Client: The target is an archaeal dihydroneopterin aldolase: MTKDPTRAHFAGTDRDRAAFEAGIKLGSILHQFVGAPLTADTAGALERAIEAGTRVQPLVEAVRVRIDRGRLRTRGPYAYATVSEDLLDAEVTVRVGRARAVGVLRYVAELDYPLMYLKDITGGPAKD

My starting design is a 64-residue minibinder: RREFYRRVLAVLRENPGDADALIRFLERYFPGYNFPANKEYFELLMRQWPPEEVARMITGFLMQ

The predicted pose of the binder on its target:
Amino acid sequence: MTKDPTRAHFAGTDRDRAAFEAGIKLGSILHQFVGAPLTADTAGALERAIEAGTRVQPLVEAVRVRIDRGRLRTRGPYAYATVSEDLLDAEVTVRVGRARAVGVLRYVAELDYPLMYLKDITGGPAKD
Amino acid sequence: RREFYRRVLAVLRENPGDADALIRFLERYFPGYNFPANKEYFELLMRQWPPEEVARMITGFLMQ
Repeated sequence: MTKDPTRAHFAGTDRDRAAFEAGIKLGSILHQFVGAPLTADTAGALERAIEAGTRVQPLVEAVRVRIDRGRLRTRGPYAYATVSEDLLDAEVTVRVGRARAVGVLRYVAELDYPLMYLKDITGGPAKD
Repeated sequence: RREFYRRVLAVLRENPGDADALIRFLERYFPGYNFPANKEYFELLMRQWPPEEVARMITGFLMQ
């Protein structure tokens, strides 16, 4: 039996799974951290927390997270912001066998939208 | 949700400044999360806000 007991549940190739898993990891970052309290003083610690928590997940080869301090908007002397999709810049590399996918969450100013997309997908069988 | 808030608040009051105590509690509620990775972030929150506000923050963050 393989070390991945879920393998039998996945249709498609290693590339298909790498792409899917990259999307899942980005979604997990959003699910876990959107709404988290955020100030200029806590942003760095939060970046490191997200990276560390994501790096230990299955299939993750690399992760980088940056929070846009320039768009932190708070009101009043004791206000704090909360994490939202448009403040996060995240890049996650997933490897399945020889396949590698790079998923990105990035605010695209031209679209005024925090877009999630595959930046790159390489290696492994492309199609069966 | 109100019960989770009360329990977080109790941990924070009983263990001032102790992010590890908070992490141990949270791991019981969310065993799939990697709360130890959040230690530095939690320490900063606990330093900057009173326990009541930290408990509200954590409840809002985790219990949406």

Where does it sit?

Consultant: Against the target's H31 to V56 stretch, where a short strand, G35 to P37, lies between helices, and against a loop carrying Y78 and Y80. The binder mainly uses helices 3 and 4. All structures and binding effects here are predictions, not experimental findings.

Client: What does F61M do? The binder's F61, in helix 4, rests on target F33 and A36.

Consultant: Predicted affinity is about the same, so the starting design remains our template, the best design so far. Methionine keeps target A36 and trades F33 for P37, perhaps an even exchange of nonpolar contacts.

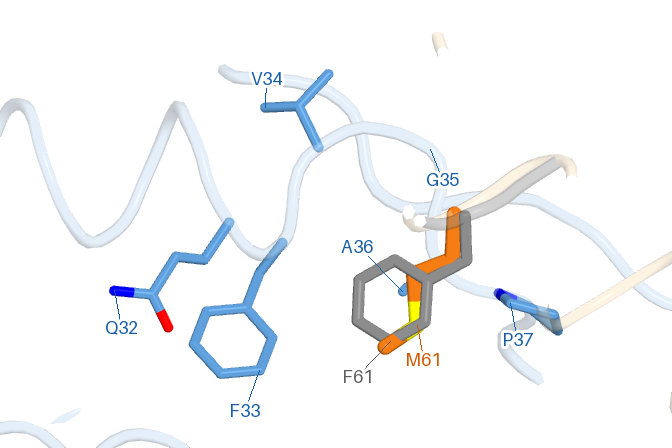
F61M beside target Q32 to P37, with the old side chain gray, the new one orange and target residues blue. Throughout, dashed lines are the polar contacts of just the one model drawn; the text goes by what most predictions agree on, which may be fewer bonds.

Client: And Q64K? This terminal glutamine hydrogen-bonds to the backbone of target V34.

Consultant: It is predicted to be harmless but no improvement, and the template stays. Lysine bonds to the backbone of both V34 and H31 on the target, an extra contact with no evident benefit.

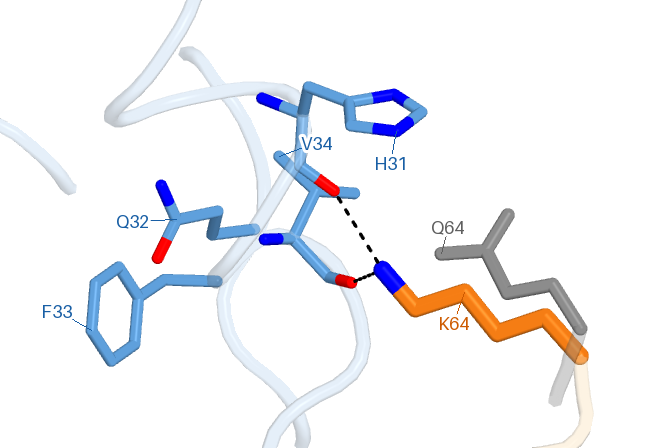
Q64K beside target H31 to V34.

Client: What about F61L, replacing the ring against target F33 and A36?

Consultant: This mutant is predicted to bind about equally well and isn't adopted. Leucine retains both contacts, probably making it an adequate substitute here. Binder W49 also gains a hydrogen bond to target Y78's backbone.

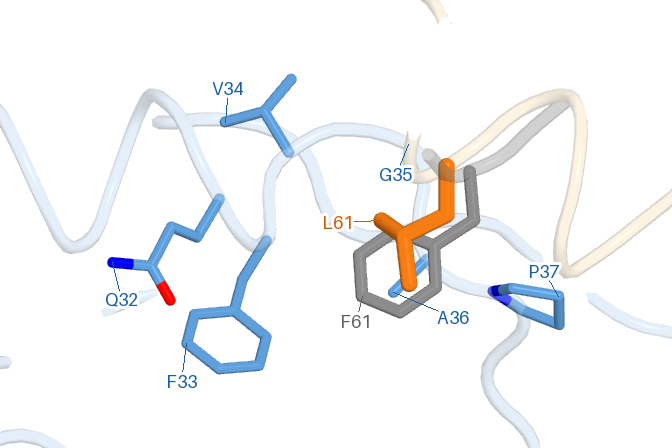
F61L beside target F33 and A36.

Client: Suppose Y33F comes with E40L? Binder Y33, in a loop, has no steady target contact, while E40, in helix 3, touches target A45 and forms a salt bridge with R48.

Consultant: Predicted affinity decreases, so neither is kept. No reliable bound arrangement emerges. Losing the salt bridge may matter, but the two effects can't be separated.

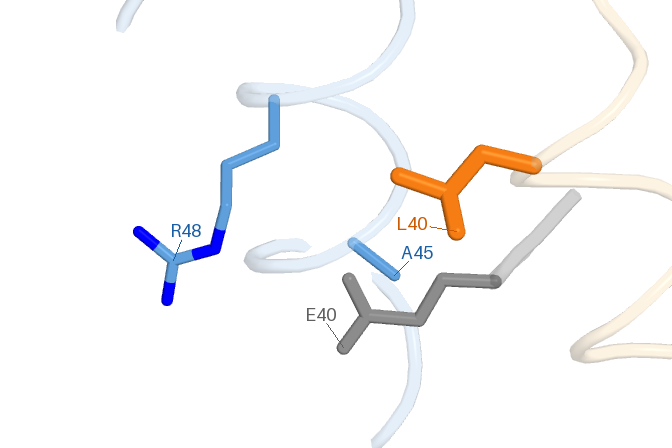
E40L beside target A45 and R48.

Client: How about A37E with F61A? A37, in helix 3, touches target A52, and F61 meets target F33 and A36.

Consultant: The pair is predicted to be harmful and is dropped. Its placement is uncertain. Alanine may remove too much nonpolar surface, or glutamate may put charge against a nonpolar patch.

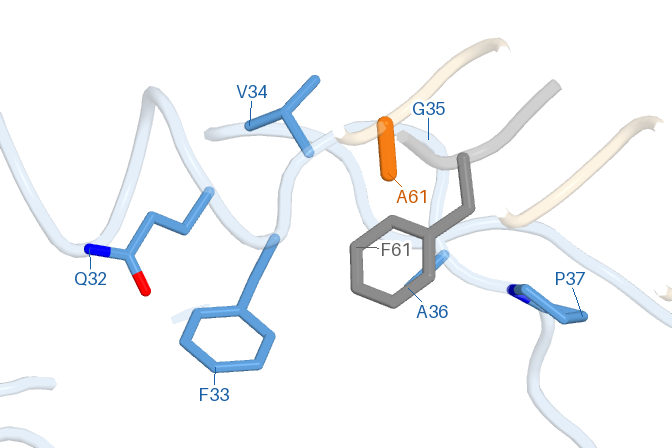
F61A beside target F33 and A36.

Client: And Q64T, at the glutamine bonded to target V34's backbone?

Consultant: Predicted binding hardly changes, and neither mutant contact nor outcome displaces the template. Threonine makes no steady contact, while binder W49 gains a bond to target Y78's backbone. The terminal hydrogen bond seems dispensable.

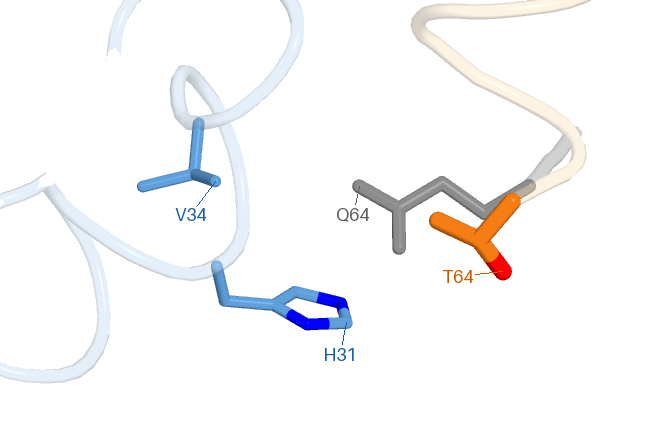
Q64T beside target H31 and V34.

Client: What of A37Y with W49F? A37 touches target A52, and W49, in a loop, lies against target T39 and Y80.

Consultant: This mutant is predicted to bind better and becomes the template. Y37 covers target A52, G53 and V56, and F49 adds target Y78 to the old contacts. Binder N34 gains a hydrogen bond to target G53's backbone, Q48 gains one to target T39, and F61 reaches target G35, while Q64 loses its bond. Broader packing plausibly helps, though neither mutation can take sole credit.

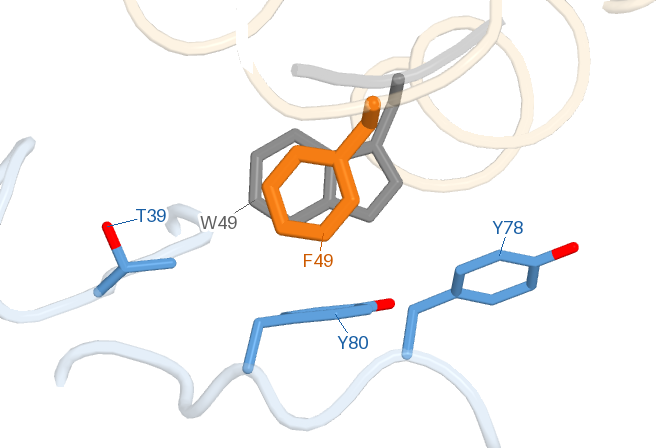
W49F beside target T39, Y78 and Y80.

Client: What about N38A? That helix 3 asparagine only grazes target F33 and A49.

Consultant: Predicted affinity increases, so A38 joins the template. Alanine just brushes target A49, and binder Y33 now meets target Q32. Removing a polar group with little to do may let its neighbors settle closer.

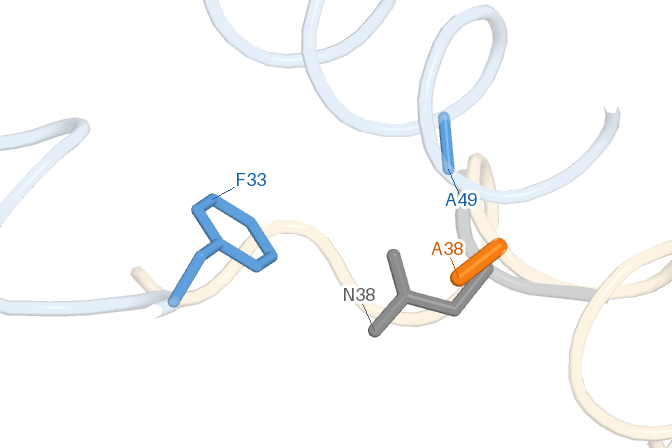
N38A beside target F33 and A49.

Client: And Y41N? From helix 3, Y41 hydrogen-bonds to target P37's backbone and nestles against T42, A45 and L46.

Consultant: It is predicted to bind far worse, so Y41 stays. The mutant can't be placed confidently, but asparagine is probably too short to supply both the packing and the bond.

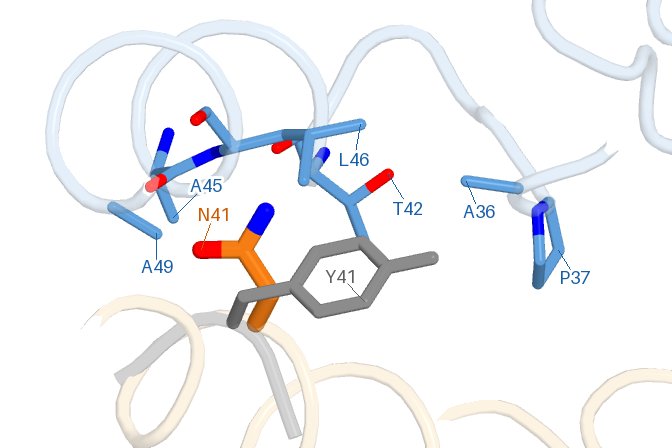
Y41N overlaid on the template's pose, beside target P37, T42, A45 and L46.

Client: What if Y33Q comes with Y41I? Y33 now touches target Q32, and Y41 engages target P37, T42, A45 and L46.

Consultant: Predicted affinity decreases sharply, and both are discarded. There is no dependable pose. Isoleucine lacks tyrosine's ring and hydroxyl, a likely cost given Y41N, though Y33Q may contribute.

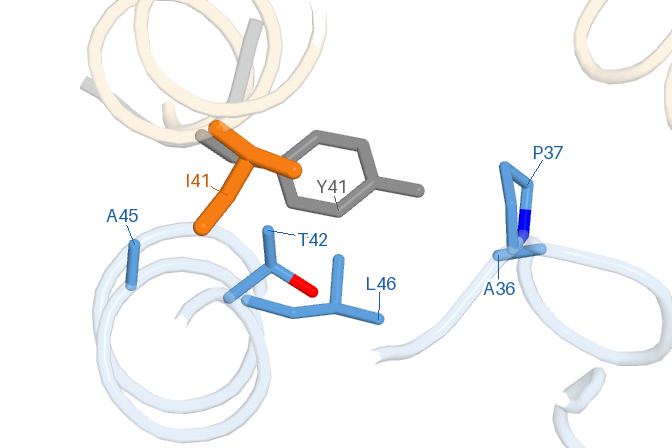
Y41I overlaid on the template's pose, beside target P37, T42, A45 and L46.

Client: How does E53F fare? In this template, the helix 4 glutamate scarcely reaches target Y80.

Consultant: It is predicted to be harmful and isn't kept. F53 contacts target Y78 and Y80, but binder F49 loses Y80, suggesting that the two rings compete for one surface.

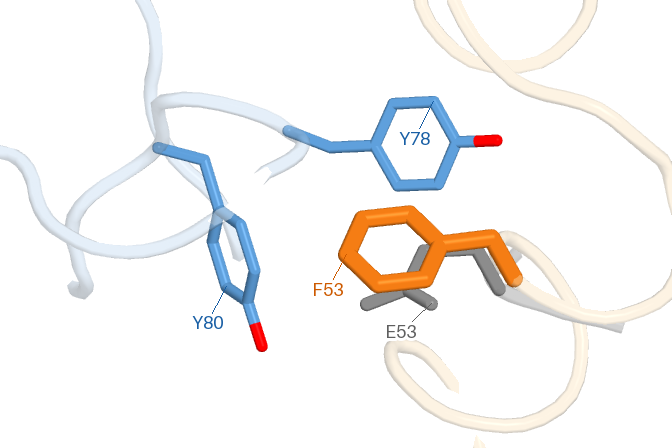
E53F beside target Y78 and Y80.

Client: And L44H, where the helix 3 leucine leans on target T42?

Consultant: That mutant is predicted to bind far worse, so L44 remains. Histidine touches target T42 and A45, so the contacts alone don't explain the drop. Partly burying a polar ring may be costly.

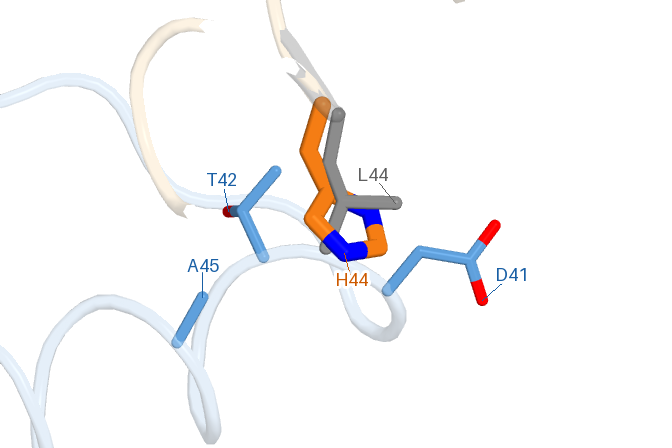
L44H beside target D41, T42 and A45.

Client: What about L44T, at that same contact with target T42?

Consultant: Predicted affinity decreases, leaving the template unchanged. Threonine touches target D41 and T42, and binder Q48 gains packing and a hydrogen bond with D41. Both substitutions suggest that leucine's nonpolar bulk matters more than added contacts.

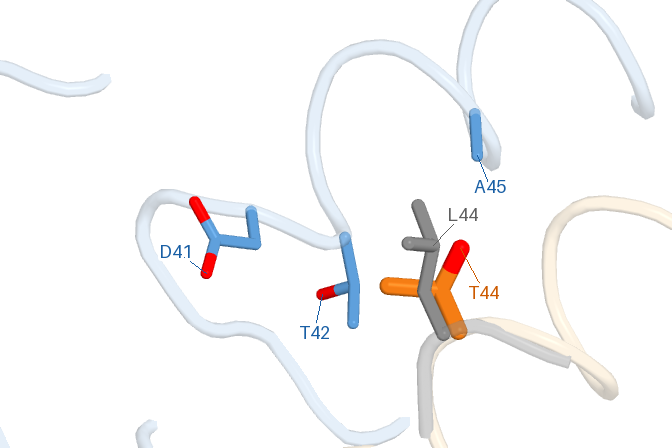
L44T beside target D41, T42 and A45.

Client: Suppose E53F and F61L come together? E53 grazes target Y80, and F61 now spans target Q32, F33, G35, A36 and P37.

Consultant: The combination is predicted to be very harmful and is set aside. F53 touches target Y80, L61 retains only target F33 and A36, and binder Y33 loses target Q32. The drop exceeds that for E53F alone, so leucine, tolerated earlier, may cover too little in this setting.

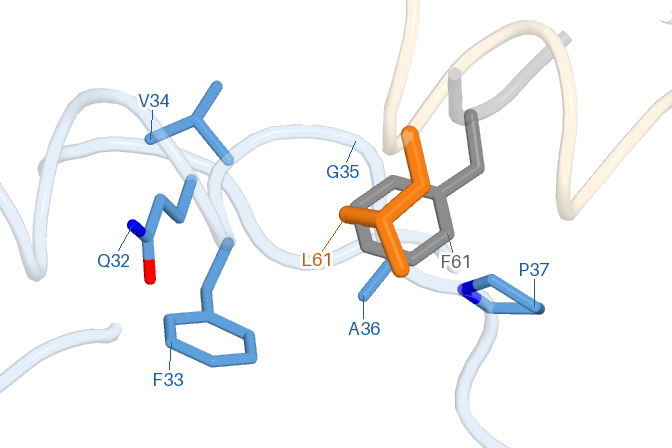
F61L beside target Q32 to P37.

Client: And Y37W? The tyrosine lies across target A52, G53 and V56.

Consultant: It is predicted to bind worse, so Y37 stays. Tryptophan covers the same residues, but binder N34 loses its bond to target G53's backbone. New hydrogen bonds join binder Y33 to target H31 and N34's backbone to target Q32, and F61 reaches target V34. The larger ring may shift the neighboring binder loop unfavorably.

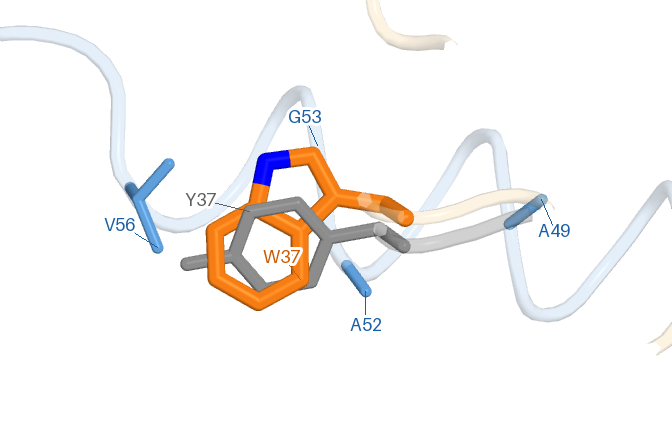
Y37W beside target A52, G53 and V56.

Client: What does Q48H do? This helix 3 glutamine hydrogen-bonds to target T39.

Consultant: Predicted affinity decreases, and the template keeps Q48. Histidine only skims target D41, so the lost hydrogen bond is the likely cost.

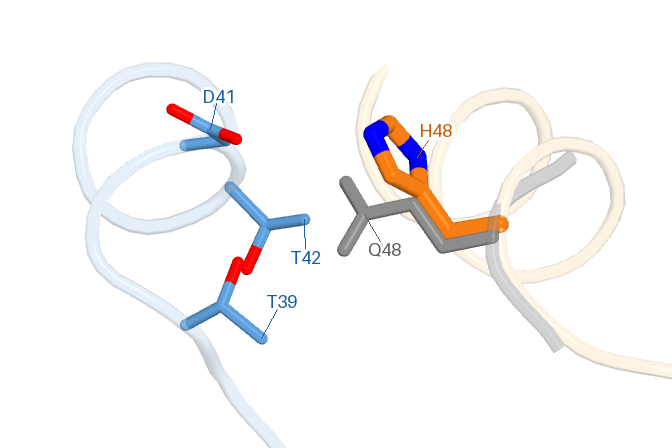
Q48H beside target T39, D41 and T42.

Client: And F61W, at the ring spanning target Q32, F33 and G35 to P37?

Consultant: It is predicted to be helpful and enters the template. Tryptophan still covers target F33, G35, A36 and P37, and it hydrogen-bonds to Q32's backbone. The gain probably comes from pairing a broad ring with an NH donor, which phenylalanine, leucine and methionine side chains lack.

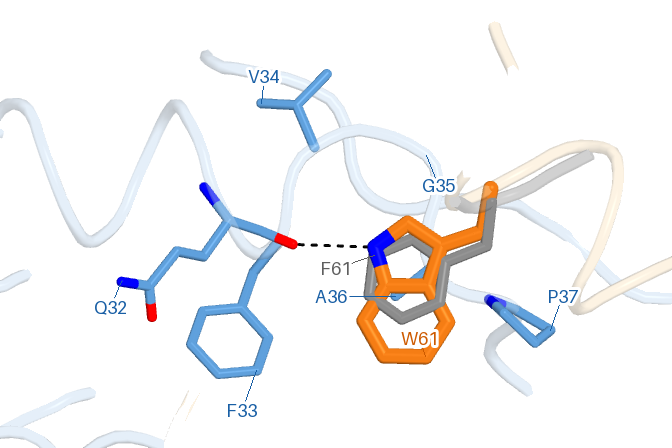
F61W beside target Q32 to P37.

Client: Which design comes out best overall?

Consultant: The one carrying A37Y, N38A, W49F and F61W. It has a confidently modelled interface and is predicted to bind far better than the start: RREFYRRVLAVLRENPGDADALIRFLERYFPGYNFPYAKEYFELLMRQFPPEEVARMITGWLMQ

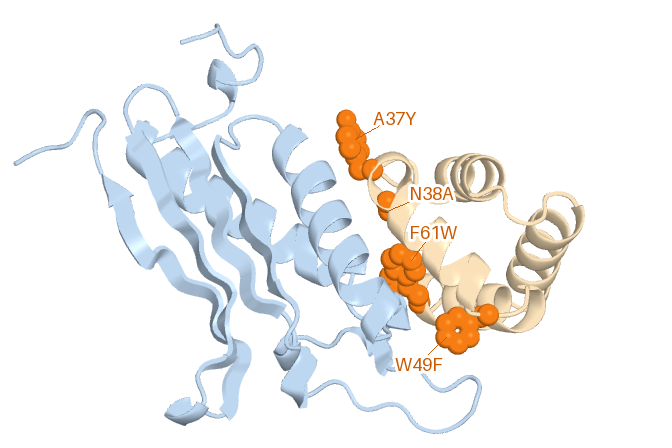
The final complex, with the target pale blue, the binder pale orange and side chains that differ from the start as orange spheres.

Client: So what does this target want from a binder?

Consultant: The predictions favor aromatic side chains that both pack and hydrogen-bond to the target's backbone: binder Y41 at target P37, and W61 at target Q32. They also favor Y37 over target A52, G53 and V56 together with F49 against target T39, Y78 and Y80, though that gain is seen only as a pair.

Around these, the binder does best with a small alanine at 38, a nonpolar leucine at 44 and a glutamine at 48 bonding to target T39. Binder E40 pairs with target R48, and M57 rests on target P37 and Y80, but neither contribution is isolated. Binder position 64 appears tolerant.

The predictions argue against replacing Y41, putting polar residues at 44 or histidine at 48, enlarging 37 to tryptophan, or adding phenylalanine at 53. Extra contacts alone do not assure higher predicted affinity, especially when they displace existing ones.